Mutations at the interface of an antibody Fv and a DUF3848 protein

A histidine on a loop between helices marked the binding site on the target, a DUF3848 domain-containing protein from Roseburia inulinivorans. The effects reported here, like the structures, came from computational prediction and may not hold in experiment. Numbering is sequential along each chain, rather than by an antibody scheme.

Target: MVELYEKIKDCCELELTRRDHQLVKNVKQLIPDIMEFTNMILEPSNFDCDTDMYDTLKAHHMGIIQDLMDGMDNQDEVLVMDSLYGGLLEFISLFLEESE

Starting design: VH: QVQLVESGGGVVQPGRSLRLSCAASGFTISDYGMHWVRQAPGKGLEWVALITSEDDDQYYSDSVKGRFTISRDNSKNTLYLQLKSLRPDDTAVYYCVGELYDDEGIVDSHWGQGTLVTVSS VL: DIQMTQSPSSLSASIGDRVTITCRASRHVYKGVNWYQHKPGRAPKLLIYEASKLHAGVPSRFSGSGSGTDFTFTISSLQPEDFATYYCQQDVFAPHAFGGGTKVDIK

Predicted complex (target, then binder):
Amino acid sequence: MVELYEKIKDCCELELTRRDHQLVKNVKQLIPDIMEFTNMILEPSNFDCDTDMYDTLKAHHMGIIQDLMDGMDNQDEVLVMDSLYGGLLEFISLFLEESE
Amino acid sequence: QVQLVESGGGVVQPGRSLRLSCAASGFTISDYGMHWVRQAPGKGLEWVALITSEDDDQYYSDSVKGRFTISRDNSKNTLYLQLKSLRPDDTAVYYCVGELYDDEGIVDSHWGQGTLVTVSS
Amino acid sequence: DIQMTQSPSSLSASIGDRVTITCRASRHVYKGVNWYQHKPGRAPKLLIYEASKLHAGVPSRFSGSGSGTDFTFTISSLQPEDFATYYCQQDVFAPHAFGGGTKVDIK
């Protein structure tokens, strides 16, 4: 999970620095890992919260994924970046517990 | 010394085609994102097209998509813009641009002096 | 597509004045805004990249700031050679987009 977070972050930040318009291509390499994370979210037995909390969490994640797939399908770099850098990274961070 | 020289502009009738060329010297265009930018008379700058340095992926403004084609020949260090189905509102000075961004934030930006395309009956 | 709304479209200022130009993106563009100077009969010249970074050889009186949607370009003390039209441009996302330009006249 930390590995996926860093992969997504590095992918987005590379595009923001290089401006080479490779975001959609590079994100394709991450799709298997993103789908593995999504499958984990879709399994309610992975969570020990009430049904309302789980349904909210699942709906939020699936909204992010829908936006990401729409961006990928349309070559929409803005939607892809917003879905990943603003959306999915923040969502994954809910599951990261690191003390400093 | 860095230089970009555009050519191929002229006066053409609506619906006709034109091919612009941009010869580069003093740098290697294959290392750069290469663009076309235009300026219609009395108007501001308008981005037209990009061909990327690594994969030669092509991007276009909506105003030209499906009508214009950007390409390059790295062996001649030359960028091209094929303009098809020209309209009067394509009348502009067309600039060739080479830009480089890297991990350290260094930016190179090279512009030609432009070539005029006039679309008029 | 991302639109860049630049303001004002023109201004007149005296030598030594502080000049401020703004640019607003229709969507978040992070720090992906450049500022160009364009003088009649010459090619445009890059002044500022990545919202705030000064391009090599550009005088320090030029500066930029902002991120997201709101960007500002400043000339701290206007000089006679600064008579030009200035453009913002977003270049993070294709299609790229220029602002409408700001013509700076020196009085």

The histidine, His21, lay against VH Leu50, VH Tyr59 and VL His96. Target Arg18, Arg19 and Lys25 formed salt bridges with binder aspartates, while VL Tyr30 and Phe93 covered a helical patch around target Met81.

The first candidate modeled was VH E54I, in CDR-H2, and it appeared to enhance binding greatly. Glu54 had made no steady contact, whereas Ile54 packed against target Asp20 and Gln22 and formed a backbone hydrogen bond with Gln22. VH Asp57 and Tyr101 also gained hydrogen bonds, although VL Arg27 lost its salt bridge to target Asp82. The mutation may have helped CDR-H2 settle against the target loop. This candidate became the current lead.

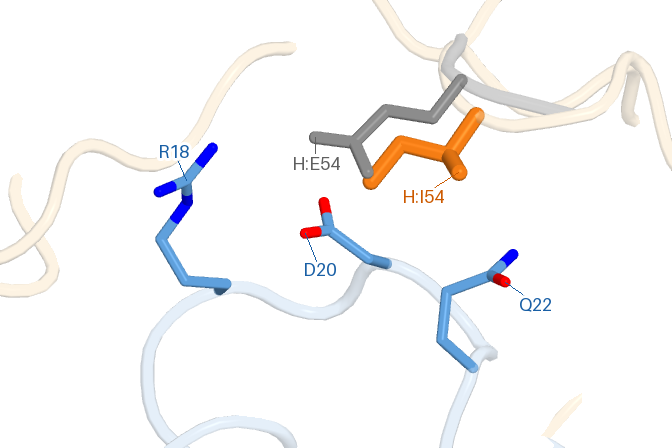
VH E54I near target Arg18, Asp20 and Gln22, with the old side chain gray, the new one orange and target residues blue. Each close-up shows one of several predicted models, with close polar atoms joined by dashes; a bond that most other predictions lack is treated as absent in the text.

With VL Y30S, in CDR-L1, predicted affinity fell sharply. Tyr30 had packed against target Leu16, Met81 and Tyr85 and hydrogen-bonded to Asp82. Serine reached only Leu16, probably being too small to cover this largely hydrophobic surface. Tyr30 was retained.

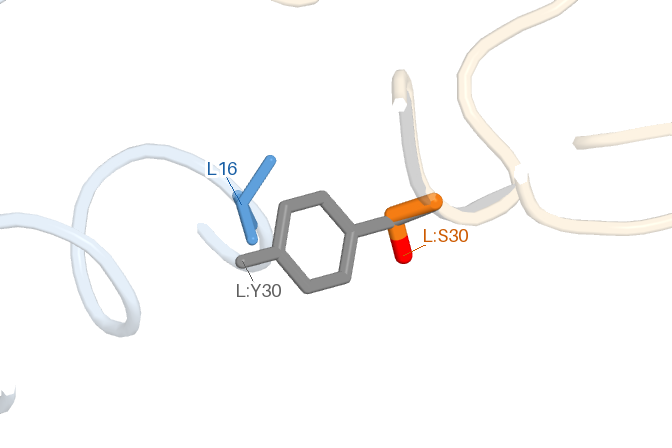
VL Y30S near target Leu16, with the old binder laid onto the new pose.

Introducing VH S53Y, in CDR-H2, lowered predicted affinity substantially. Ser53 had grazed target Asp20, and tyrosine only brushed Asp20 and Arg18, while VH Tyr101 lost its backbone hydrogen bond to Arg18. The ring may have been difficult to accommodate, and the mutation was dropped.

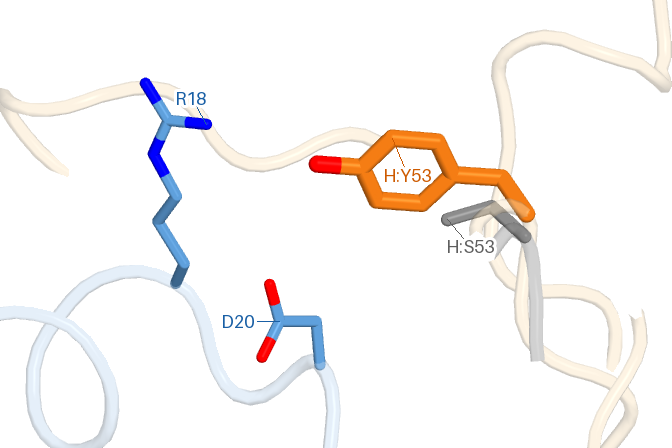
VH S53Y near target Arg18 and Asp20.

The model of VL E50Y, in CDR-L2, indicated greatly impaired binding. Glu50 had been in slight contact with target Leu16 and Arg19. Tyrosine packed against Thr17 instead, and new backbone hydrogen bonds appeared nearby. These gains did not account for the result, but removing a negative charge near Arg19 may have been costly. Glu50 stayed.

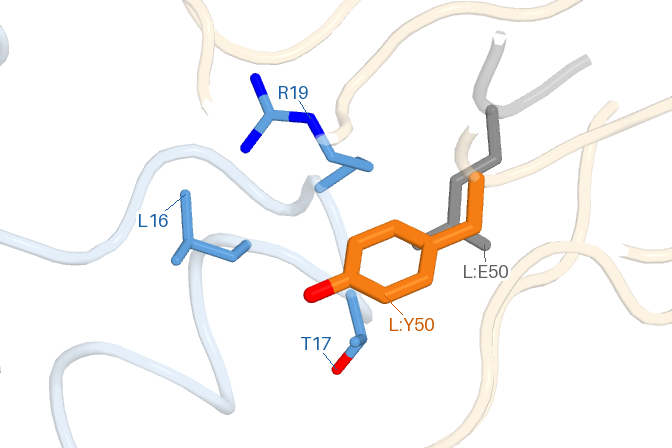
VL E50Y near target Leu16, Thr17 and Arg19.

When the binder was modified with VH S109A and VL F93Y, its predicted affinity fell. VH position 109 had no steady contact in either form, and VL Tyr93, in CDR-L3, packed against target Glu77, Val78 and Met81 as phenylalanine had. VH Tyr101 lost its hydrogen bond to Arg18, but the decline could not be assigned to either mutation. The pair was not kept.

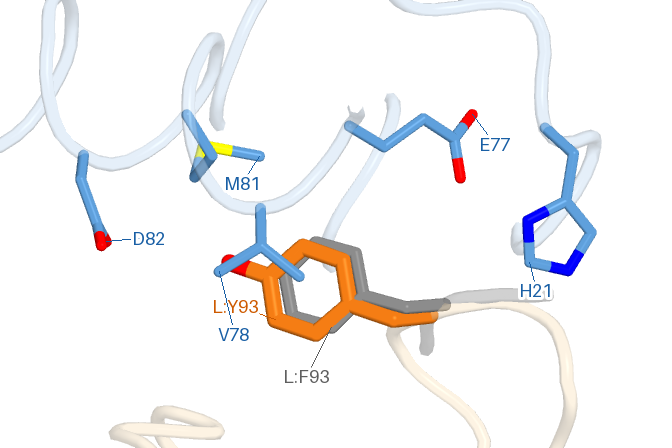
VL F93Y near target Glu77, Val78 and Met81.

Introducing VH D57E and VH G105D lowered computed affinity sharply. In CDR-H2, the longer Glu57 kept the salt bridge to target Lys25 but lost the hydrogen bond that aspartate had made to Gln22. In CDR-H3, Gly105 had grazed target Thr17, and Asp105 made no steady contact. Either mutation could have been responsible, and the current lead stood.

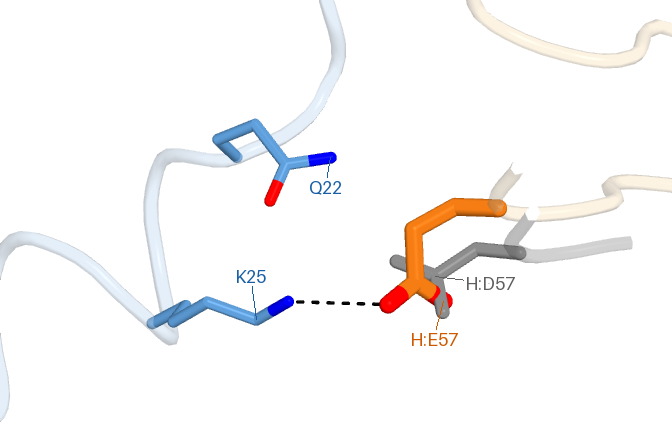
VH D57E near target Gln22 and Lys25.

Modeling VH I54T appeared to leave binding about the same. Threonine, which is β-branched like isoleucine, gave up the packing against target Asp20 but kept both the packing and the backbone hydrogen bond with Gln22. This suggested that the Gln22 contacts mattered more. Ile54 remained in the current lead.

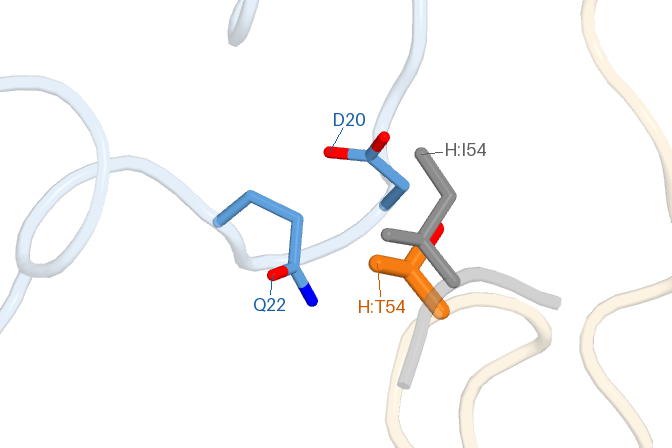
VH I54T near target Asp20 and Gln22.

With VH S53I and VL F93Y, predicted affinity rose. Where serine had only grazed target Asp20, VH Ile53 packed against it and formed a backbone hydrogen bond. VH Thr52 also packed against Asp20, and VH Ile54 exchanged its packing there for another backbone hydrogen bond. VL Tyr93 kept the contacts of phenylalanine, while VL Tyr30 lost its hydrogen bond to Asp82. The closer fit around Asp20 pointed to Ile53, which may suit this space better than a ring, although neither mutation was tested alone. Both entered the current lead.

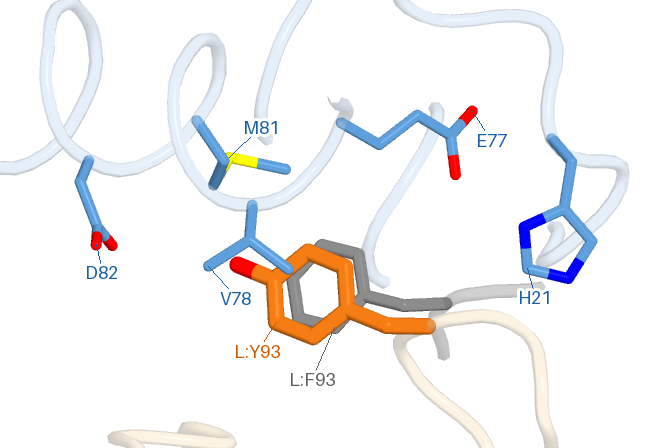
VL F93Y near target Glu77, Val78 and Met81.

Introducing VH I54E and VL K31Y kept predicted affinity roughly level. VL position 31, in CDR-L1, had no steady contact before or after. VH Glu54 now matched isoleucine, with backbone hydrogen bonds to target Asp20 and Gln22 and packing against Gln22. Glutamate had made none of these in the starting design, so loop placement, perhaps now supported by Ile53, seemed more important than this side chain. Neither mutation was adopted.

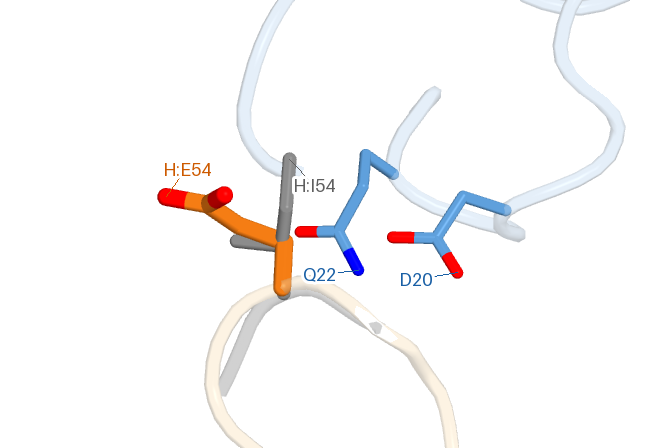
VH I54E near target Asp20 and Gln22.

VL D91W, in CDR-L3, was modeled to impair binding severely. Tryptophan packed against target Leu16 and Arg19, but the salt bridge from Asp91 to Arg19 was gone. So was a second bridge that VL Glu50 had by then formed with the same arginine, and VH Leu50 lost contact with His21. Added packing apparently could not replace charge pairing, and Asp91 was kept.

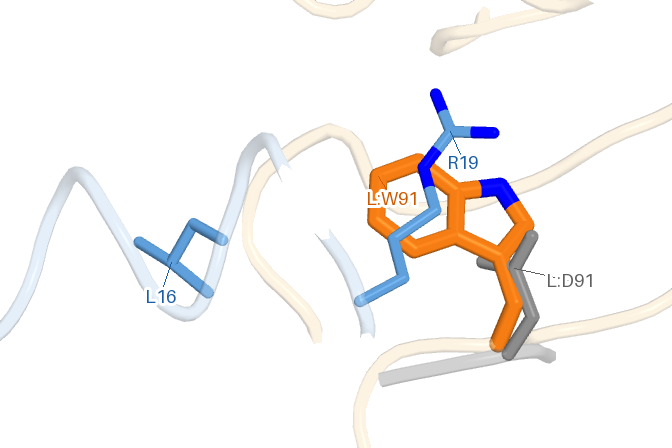
VL D91W near target Leu16 and Arg19.

With VH Y59L, in CDR-H2, computed affinity rose. Tyrosine had packed against target His21 and hydrogen-bonded to its backbone, whereas leucine kept only the packing. The contacts did not explain the gain, though a smaller nonpolar side chain may have fitted the histidine more easily. This candidate became the current lead.

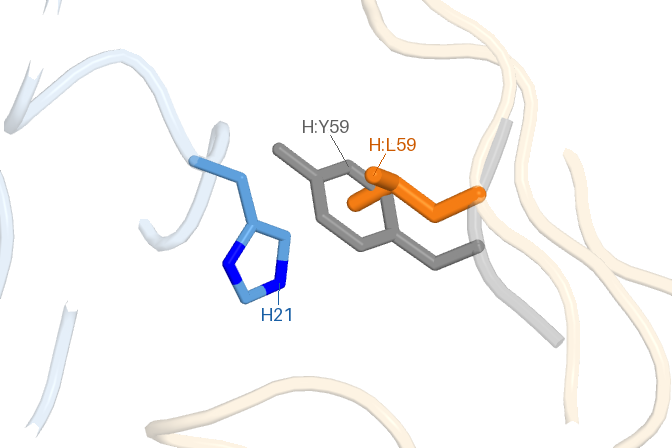
VH Y59L near target His21.

Introducing VH L59Y and VL A94V lowered predicted affinity markedly. VH Tyr59 recovered its hydrogen bond to the backbone of target His21. In CDR-L3, Val94 packed against His21, which alanine had only grazed, and VL His96 lost its packing there. Restoring tyrosine presumably gave up the previous gain, and valine may have crowded the histidine further. The pair was discarded.

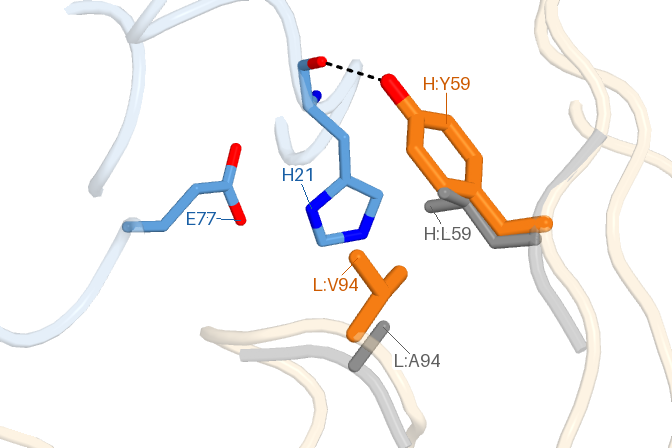
VH L59Y and VL A94V near target His21 and Glu77.

The candidate modeled with VL Y30L and VL Y93K appeared to bind far less well. It could not be placed reliably on the target, so its contacts were unknown. The two tyrosines had together covered target Leu16, Glu77, Val78, Met81 and Tyr85, and losing both rings plausibly weakened the hold on this patch. The current lead was unchanged.

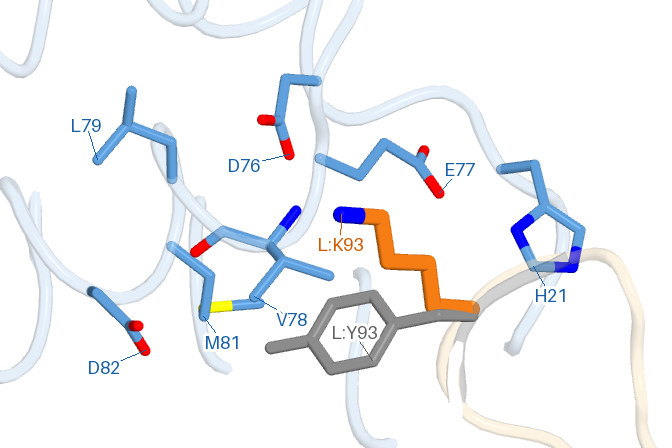
VL Y93K near target Glu77, Val78 and Met81, with the variant laid onto the earlier design's pose.

With VH S109T and VL K53R, predicted affinity held about steady. These conservative mutations, in CDR-H3 and CDR-L2 respectively, lay at positions with no steady target contact before or after, which probably explained their small effect. They were not carried forward.

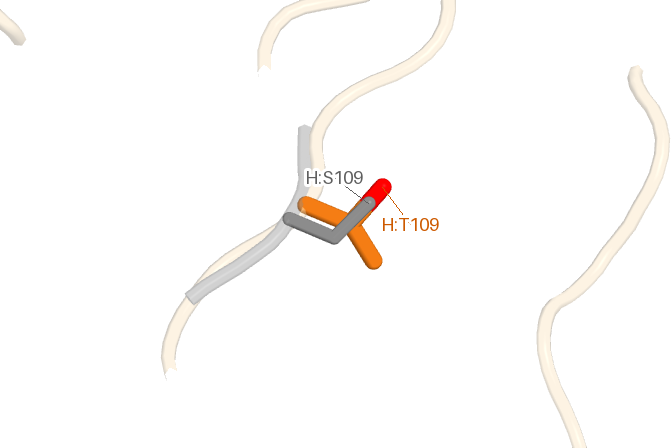
VH S109T, with no target residue close enough to be drawn.

Introducing VH Y101F and VL A94E lowered predicted affinity considerably. In CDR-H3, Phe101 packed against target Arg18 and Arg19 as tyrosine had. VL Glu94 grazed His21, like alanine, but also approached target Glu77. Repulsion between the two glutamates was possible, although the contacts changed little and the missing tyrosine hydroxyl could also have mattered. Neither mutation was retained.

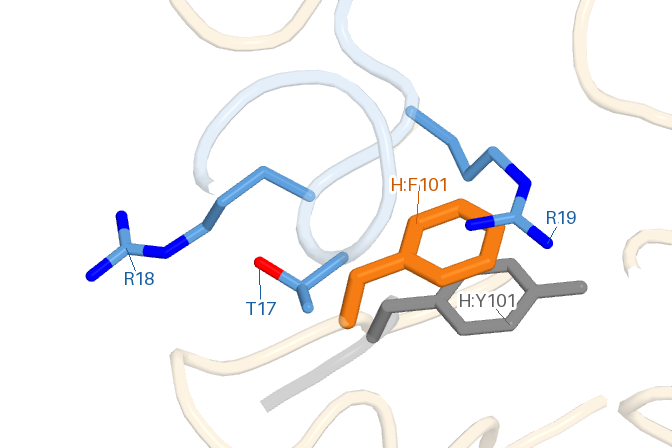
VH Y101F near target Thr17, Arg18 and Arg19.

The best design overall carried VH S53I, E54I and Y59L together with VL F93Y. Its interface was modeled with confidence, and it was predicted to bind far better than the starting design.

Final design: VH: QVQLVESGGGVVQPGRSLRLSCAASGFTISDYGMHWVRQAPGKGLEWVALITIIDDDQLYSDSVKGRFTISRDNSKNTLYLQLKSLRPDDTAVYYCVGELYDDEGIVDSHWGQGTLVTVSS VL: DIQMTQSPSSLSASIGDRVTITCRASRHVYKGVNWYQHKPGRAPKLLIYEASKLHAGVPSRFSGSGSGTDFTFTISSLQPEDFATYYCQQDVYAPHAFGGGTKVDIK

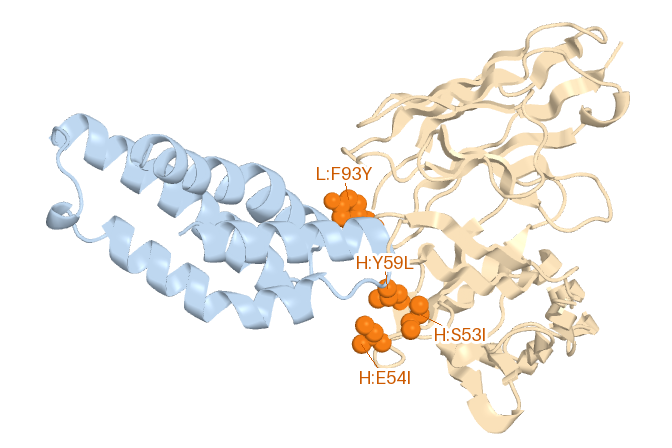
The whole final complex, with the target pale blue, the binder pale orange and side chains that differ from the start as orange spheres.

Taken together, the predictions favored a binder that fitted closely around the target loop and paired its basic residues with acids. Target Asp20 and Gln22 were best met by backbone hydrogen bonds from CDR-H2, with isoleucine at VH 53 and isoleucine or threonine at VH 54. His21 favored leucine at VH 59, alongside VL His96 and a small VL Ala94. Arg19 was paired with VL Glu50 and Asp91, Arg18 with VH Asp103, and Lys25 with VH Asp55 and Asp57, while VH Tyr101 lay against both arginines. The helical patch around Met81 was best covered by aromatic side chains at VL 30 and 93.

The predictions disfavored shrinking VL Tyr30, placing tyrosine at VH 53, and exchanging either acid near Arg19 for an aromatic residue. They also cautioned against enlarging VL Ala94 or lengthening VH Asp57, although those mutations were seen only in pairs.